How does an antibody grip a surface that offers few large side chains to hold? On the acid stress protein IbaG from Betaproteobacteria, the site in question combines a helical stretch rich in small residues with scattered hydrophobic groups and several glutamates. A binder has to pack against this patch while accommodating its charges and exposed backbone.

The target sequence: MTAEQLRSLIAAGLPCEHLDVSGDGRHWYATVVSPAFEGKRPVQRHQMVYATLGQRLHTDEVHALSMKTLTPAEWRAQAESARG

The starting antibody Fv: VH: EVQLLESGGGLVQPGGSLRLSCAASGFISDFSLVSWVRQAPGKGLEWVSSIFVFNGLTYYADSVKGRFTISRDNSKNTLYLQMNSLRAEDTAVYYCAREEYDKKDYYFTMDVWGQGTTVTVSS VL: QAVLTQPASLSASPGASASLTCTLRSGFRVSNYVIYWYQQKPGSPPQYLLRYLNDSNKQQGSGVPSRFSGSKDASANAGILLISGLQSEDEADYYCMIVDMGDRVFGGGTKLTVL

Predicted structure:
Amino acid sequence: MTAEQLRSLIAAGLPCEHLDVSGDGRHWYATVVSPAFEGKRPVQRHQMVYATLGQRLHTDEVHALSMKTLTPAEWRAQAESARG
Amino acid sequence: EVQLLESGGGLVQPGGSLRLSCAASGFISDFSLVSWVRQAPGKGLEWVSSIFVFNGLTYYADSVKGRFTISRDNSKNTLYLQMNSLRAEDTAVYYCAREEYDKKDYYFTMDVWGQGTTVTVSS
Amino acid sequence: QAVLTQPASLSASPGASASLTCTLRSGFRVSNYVIYWYQQKPGSPPQYLLRYLNDSNKQQGSGVPSRFSGSKDASANAGILLISGLQSEDEADYYCMIVDMGDRVFGGGTKLTVL
Repeated sequence: MTAEQLRSLIAAGLPCEHLDVSGDGRHWYATVVSPAFEGKRPVQRHQMVYATLGQRLHTDEVHALSMKTLTPAEWRAQAESARG
Repeated sequence: EVQLLESGGGLVQPGGSLRLSCAASGFISDFSLVSWVRQAPGKGLEWVSSIFVFNGLTYYADSVKGRFTISRDNSKNTLYLQMNSLRAEDTAVYYCAREEYDKKDYYFTMDVWGQGTTVTVSS
Repeated sequence: QAVLTQPASLSASPGASASLTCTLRSGFRVSNYVIYWYQQKPGSPPQYLLRYLNDSNKQQGSGVPSRFSGSKDASANAGILLISGLQSEDEADYYCMIVDMGDRVFGGGTKLTVL
């Protein structure tokens, strides 16, 4: 599985304003910015992302996935802090 | 360019089965979804099922879960919808649609549609 | 479960504007979803028009005239398709859609008549 394939899996299940995935094929890192996370706690957001991958993908192609899960407002706030 | 052609529609009795096909001409990328969307006579659009091209991951509407199965034959560039335990409310025109992934914006859009195939479930 | 509600019909005169609403059921906030719009003419499959999240994240479908635009009305919890400068060829059925955890949810559609 490539990073682009993993991005497309997440995007198929969640509307994303921003979506970045990196990794070495075993350990993956994702920044997922979705309006669907509004009102959700981090554990719930992680569960929403995991649901997009299907249970088959957990065992073989996505060995470990570290996530940053943000609303668009949280993402914009981080971007403004970085500028300023 | 991609063109989609559905086939396999027909008249079937309640409780029966039918298999629809969606033949694709042209390239369908690994990042695409292919979806079945139906439209009952005089009614609106209803999403039925989708399949992810590269790994075969499937999605189903609640109204068809356990009765319908979407699948793909990679060697024939063809998608199938196996419909079991058919009911009168499954009567519709069935469209297949390609959902193309936009890498820049991370969205899928149903930008290519077939002409549809008609399923009639009646005693 | 997410539900989208559209008025069954709308009439408007040539050259006027039509505002087609797509209301999301309470418990779901329209600001959290991308609203997709499709046009369907009689005897034809649907065609993609546009999608709208906000003014910084929207897309017009290929070949779709600029007189079609998307927006949202947060107080009504609704997506909006605005068609300005109505032409007779705009007479069609219009559907909104969202994606909710992988589920594609369509509204019931609005029949637009141009009189």

All structures and outcomes here are computed, not measured, and real binding may differ. HC and LC mark the binder's heavy and light chains, numbered sequentially along each chain. Each variant is compared with the reference, the best design up to that point.

## Variant 1: changes across three loops

Problem: How would you rate HC Phe54 to Leu, HC Asp105 to Gly, HC Phe108 to Leu and LC Asn57 to Glu together?

Solution: Very harmful, the prediction says. HC Phe54 and Phe108 originally cover target Gln5, Ser8, Leu9, Ala11 and Ala12, while the other two only graze the target. The variant has no reliable placement. Lost helix packing may contribute, but no single substitution can be blamed.

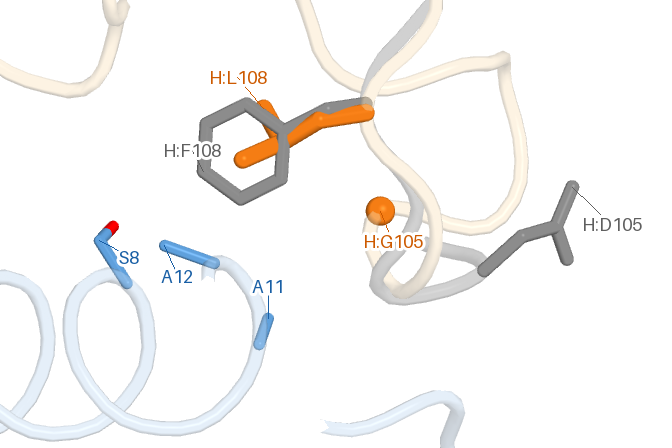
HC Phe108 to Leu and Asp105 to Gly, with old side chains gray, new ones orange, and target Ser8, Ala11 and Ala12 blue. These views use one predicted model apiece and draw its polar contacts as dashes; the description keeps to bonds found in a majority of the models.

## Variant 2: LC Val99

Problem: Would you expect LC Val99 to Trp to help engage the target?

Solution: No, it is predicted to hinder engagement badly. Valine lightly brushes target Ala12, Gly13 and Pro15, and with tryptophan no convincing complex forms. The indole is probably too bulky for this space.

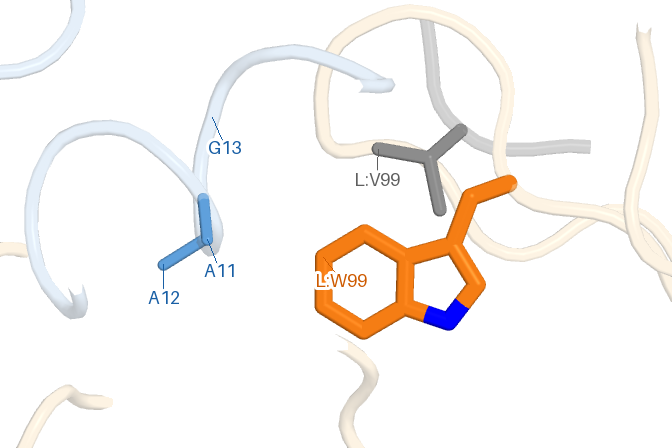
LC Val99 to Trp beside target Ala11, Ala12 and Gly13.

## Variant 3: CDR-H1 and CDR-H2

Problem: Would combining HC Asp30 to Glu, Phe52 to Tyr, Phe54 to Tyr and Leu57 to Phe be a gain or a loss?

Solution: A large predicted loss. Both original phenylalanines lie against target Leu9, while HC Asp30 and Leu57 make marginal contact. Afterwards the binder's position is uncertain. Hydroxyls may suit this hydrophobic patch poorly, though the four effects cannot be separated.

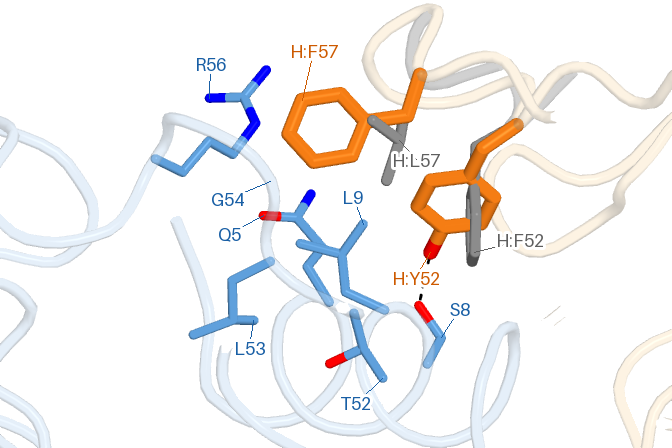
HC Leu57 to Phe and Phe52 to Tyr near target Ser8, Leu9 and Leu53.

## Variant 4: LC Arg104

Problem: Is the interaction likely to be reinforced by LC Arg104 to Ile?

Solution: No, the model has it severely undermined. Arginine hydrogen-bonds to the backbone of target Ala12, which isoleucine's side chain cannot do. Losing that anchor may be why no dependable pose remains.

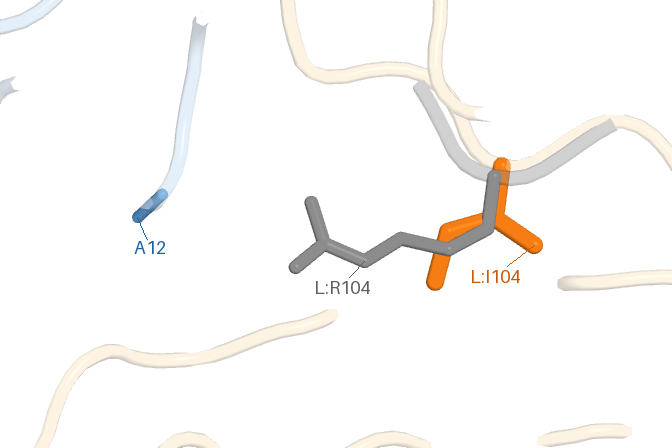
LC Arg104 to Ile near target Ala12, overlaid on the reference pose.

## Variant 5: HC Phe31

Problem: How does HC Phe31 to Leu rate for binding?

Solution: Beneficial, by prediction, and it becomes the reference. Leucine rests on target Glu4, Gln5 and Ser8, just as phenylalanine did. The contacts leave the gain unexplained, although a smaller side chain may fit this polar surface more easily.

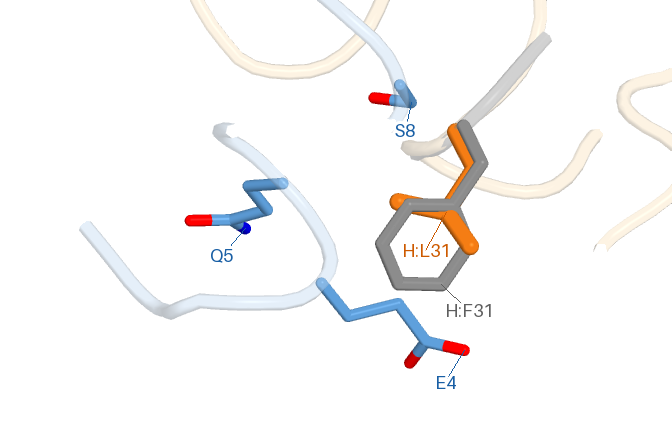
HC Phe31 to Leu against target Glu4, Gln5 and Ser8.

## Variant 6: LC Val34

Problem: Should LC Val34 to Ala help the binder engage?

Solution: Yes, it is expected to help, and it is kept. Both residues only skim target Pro15, and HC Leu31 loses its packing on target Ser8. Neither observation accounts for the improvement.

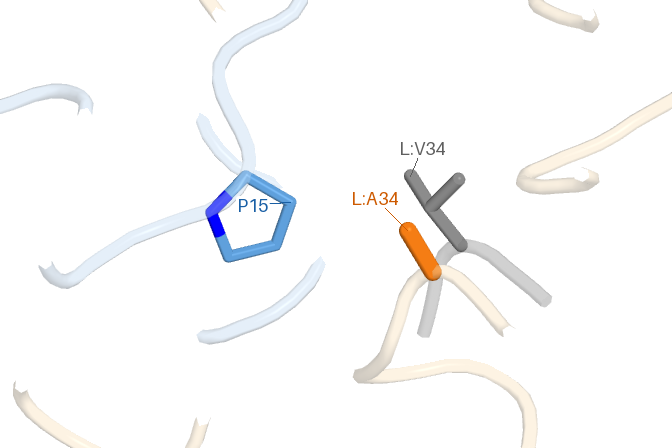
LC Val34 to Ala beside target Pro15.

## Variant 7: LC Asn54

Problem: Is LC Asn54 to Ser a gain or a loss?

Solution: A computed gain, and it carries forward. Asparagine's hydrogen bond to target Glu17 fades to a light touch, while LC Asn57 gains packing on that glutamate. The shorter side chain may let the loop settle better.

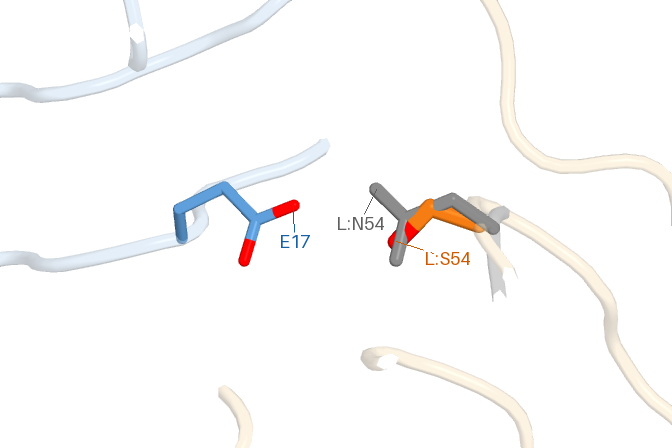
LC Asn54 to Ser beside target Glu17.

## Variant 8: HC Phe52

Problem: Is HC Phe52 to Tyr, on its own, likely to reinforce the interaction?

Solution: No, predicted binding is far worse. Phenylalanine covers target Ser8, Leu9 and Ala12, whereas tyrosine hydrogen-bonds to the backbone of Ala11 and Ala12 and meets Pro15. Elsewhere, contacts with target Glu4, Gln5 and Pro35 are lost. Satisfying the hydroxyl seems to cost the binder its wider fit.

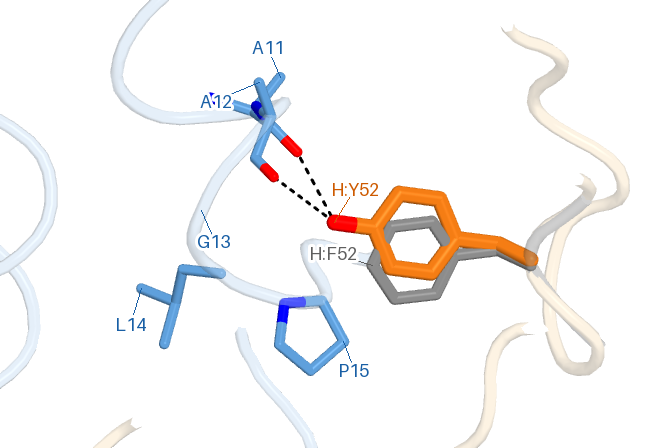
HC Phe52 to Tyr near target Ala11, Ala12 and Pro15, with the old binder overlaid on the new pose.

## Variant 9: HC Asn55

Problem: How would you judge HC Asn55 to Glu?

Solution: Neutral in the model, so the reference stands. Asparagine packs against target Arg56 and shares a backbone hydrogen bond with it. Glutamate keeps no lasting contact despite its complementary charge, suggesting that this interaction contributes little.

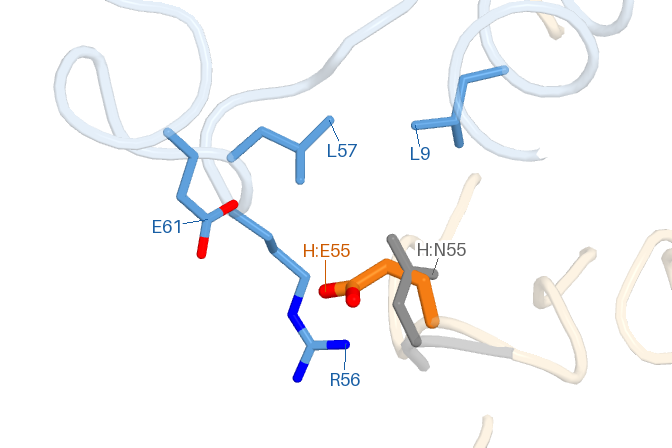
HC Asn55 to Glu near target Arg56, Leu57 and Glu61.

## Variant 10: CDR-H3 and CDR-L1

Problem: Would you expect HC Asp105 to Tyr, HC Tyr107 to Ser, HC Phe108 to Thr and LC Asn32 to Gln to help together?

Solution: Yes, they are predicted to help, and all four join the reference. LC Gln32 keeps contact with target Ala36 and Glu38, adds packing on Pro35, and moves a hydrogen bond from the backbone of Pro35 to that of Ala36. HC positions 105 and 107 make little contact before or after.

HC Thr108 retains only target Ala12, giving up Ser8 and Ala11. Other binder residues gain contacts with target Arg7, Ser8 and His18, and lose some with Glu4 and Arg56. The credit belongs to the set as a whole.

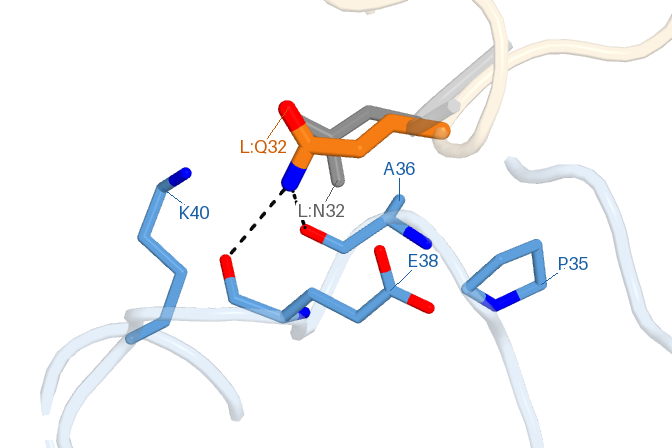
LC Asn32 to Gln near target Pro35, Ala36 and Glu38.

## Variant 11: LC Arg104 in a new setting

Problem: In this updated reference, would LC Arg104 to Ile be a gain or a loss?

Solution: Again a large predicted loss. The hydrogen bond to target Ala12 disappears, isoleucine finds no stable partner, and the binder shifts. HC Phe52, Phe54 and Tyr101 each lose a helix contact, so the arginine appears to help position both chains.

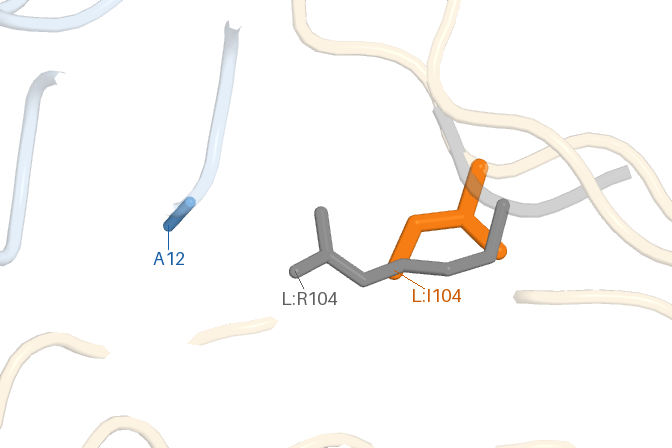
LC Arg104 to Ile beside target Ala12.

## Variant 12: LC Met101

Problem: Is LC Met101 to Trp likely to strengthen the interaction?

Solution: No, modelled binding is left about as it is, and methionine stays. Tryptophan keeps contact with target Met48 but trades Leu14 for Gln47 and Ala51, apparently an even exchange of packing.

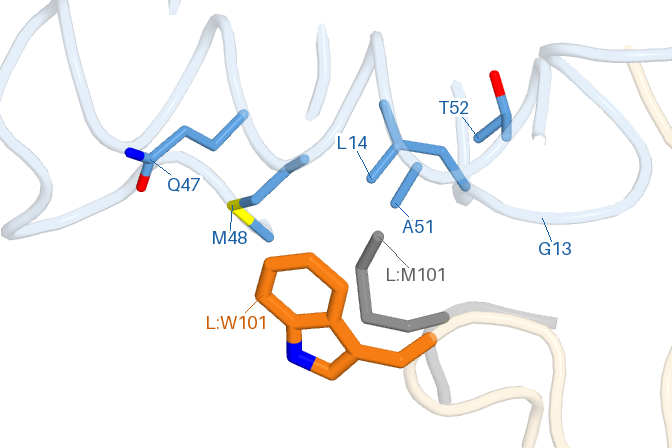
LC Met101 to Trp near target Leu14, Gln47, Met48 and Ala51.

## Variant 13: HC Leu31

Problem: How would you rate HC Leu31 to Lys?

Solution: Neutral, by prediction, so leucine remains. Both lie against target Glu4, Gln5 and Ser8. Lysine's aliphatic stem probably stands in for leucine, with no evident benefit from bringing a positive charge near the glutamate.

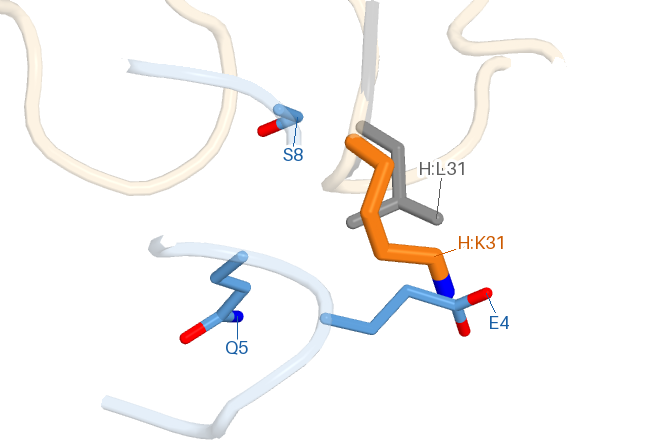
HC Leu31 to Lys against target Glu4, Gln5 and Ser8.

## Variant 14: LC Ser56

Problem: Would LC Ser56 to Asn help the binder engage?

Solution: No, computed engagement seems unaffected, and serine is retained. Its hydrogen bond to target Glu17 gives way to a glancing contact. New HC contacts with target Leu53 and Arg56 may compensate.

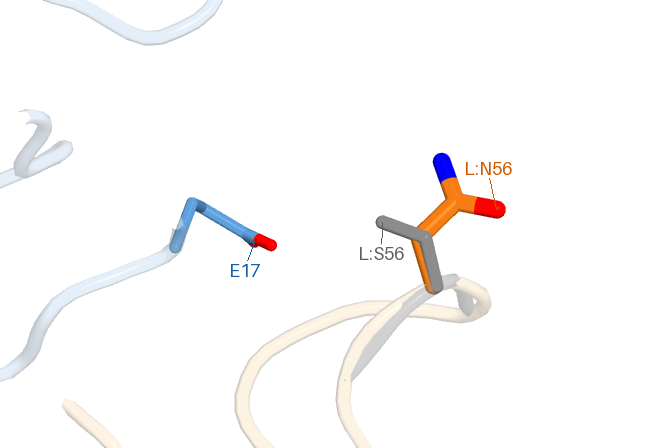
LC Ser56 to Asn beside target Glu17.

## Variant 15: HC Thr108

Problem: Would HC Thr108 to His be a gain or a loss?

Solution: Neither, the model suggests, so threonine stays. Histidine extends the packing from target Ala12 to Ser8 and Ala11 and hydrogen-bonds to Ser8. However, HC Tyr59 and Tyr101 lose contacts, which may cancel the benefit.

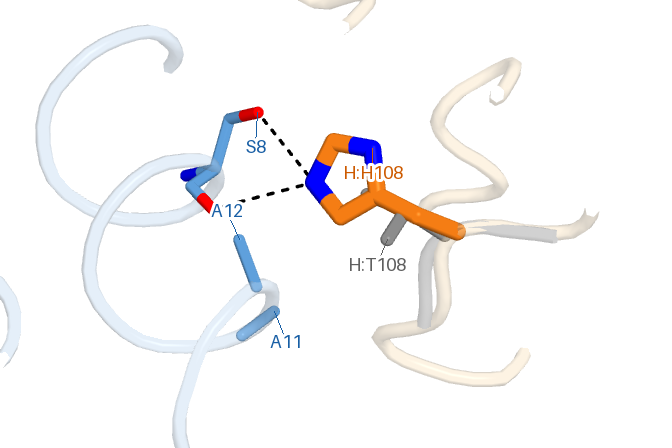
HC Thr108 to His against target Ser8, Ala11 and Ala12.

## Variant 16: HC Tyr106

Problem: Is the interaction likely to be reinforced by HC Tyr106 to Trp?

Solution: No, little change is predicted, and the reference holds. Either ring lies along target Glu17, His18 and Leu19. Tryptophan drops target Cys16 and hydrogen-bonds to the Leu19 backbone instead of His18, so this strand seems to accept either aromatic.

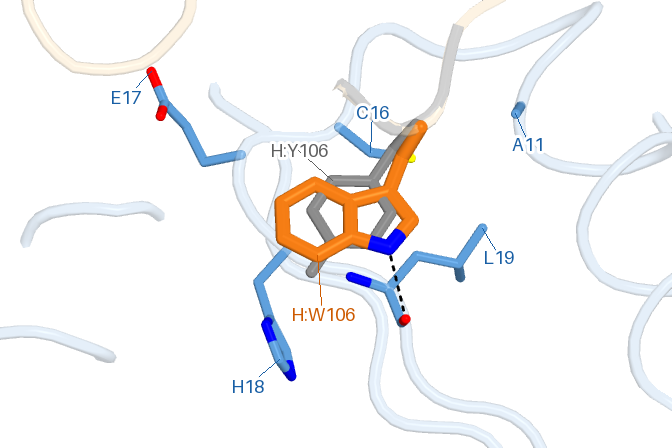
HC Tyr106 to Trp along target Glu17, His18 and Leu19.

## Variant 17: HC Leu57

Problem: How does HC Leu57 to Val rate?

Solution: It is expected to be neutral and is not adopted. Packing moves from target Gly54 to target Leu9 and Arg56, and the two aliphatic side chains appear to serve about equally.

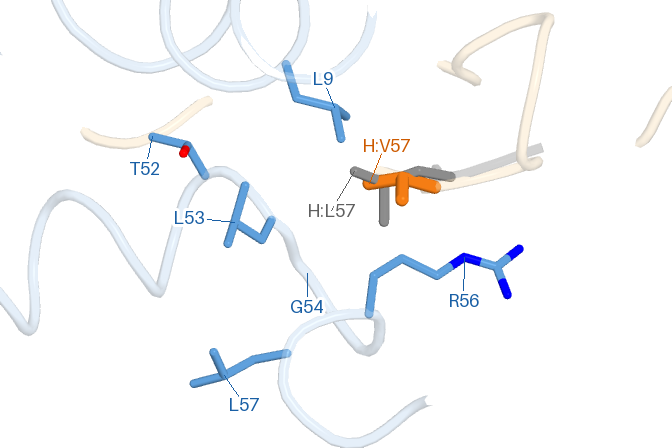
HC Leu57 to Val near target Leu9, Gly54 and Arg56.

## What IbaG asks of a binder

The best design is variant 10, predicted to bind far better than the start. It carries HC Leu31, Tyr105, Ser107 and Thr108, with LC Gln32, Ala34 and Ser54.

Its sequence: VH: EVQLLESGGGLVQPGGSLRLSCAASGFISDLSLVSWVRQAPGKGLEWVSSIFVFNGLTYYADSVKGRFTISRDNSKNTLYLQMNSLRAEDTAVYYCAREEYDKKYYSTTMDVWGQGTTVTVSS VL: QAVLTQPASLSASPGASASLTCTLRSGFRVSQYAIYWYQQKPGSPPQYLLRYLSDSNKQQGSGVPSRFSGSKDASANAGILLISGLQSEDEADYYCMIVDMGDRVFGGGTKLTVL

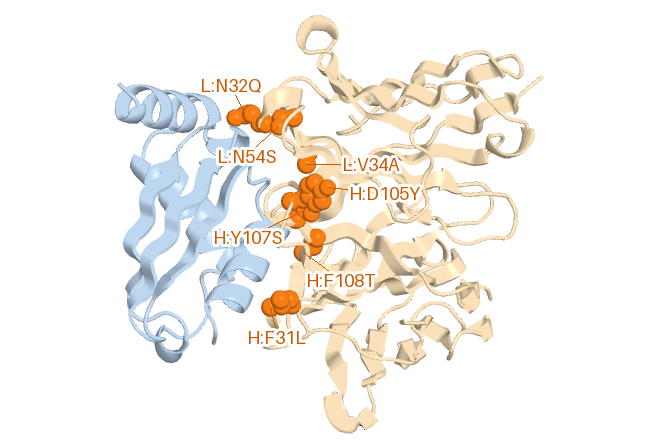
The final complex, with the target pale blue, the binder pale orange and side chains that differ from the start as orange spheres.

The predictions favor a close fit around target Leu9, Ala12 and Gly13: phenylalanine at HC 52, a compact residue at LC 99, and arginine at LC 104 to reach the target backbone. HC Phe54 and Tyr101 add helix packing, though neither is tested alone. Along the target strand, HC 106 does equally well with tyrosine or tryptophan, and LC 101 meets target Met48 with methionine or tryptophan.

Around this core, the predictions prefer leucine or lysine to phenylalanine at HC 31, and small residues at LC 34 and 54. In the final model, LC Ser54 and Ser56 hydrogen-bond to target Glu17, while LC Ser31 and Gln32 bond to target Glu38. The changes to avoid are a hydroxyl on the HC 52 ring, a bulky indole at LC 99 and a hydrophobic replacement for LC Arg104.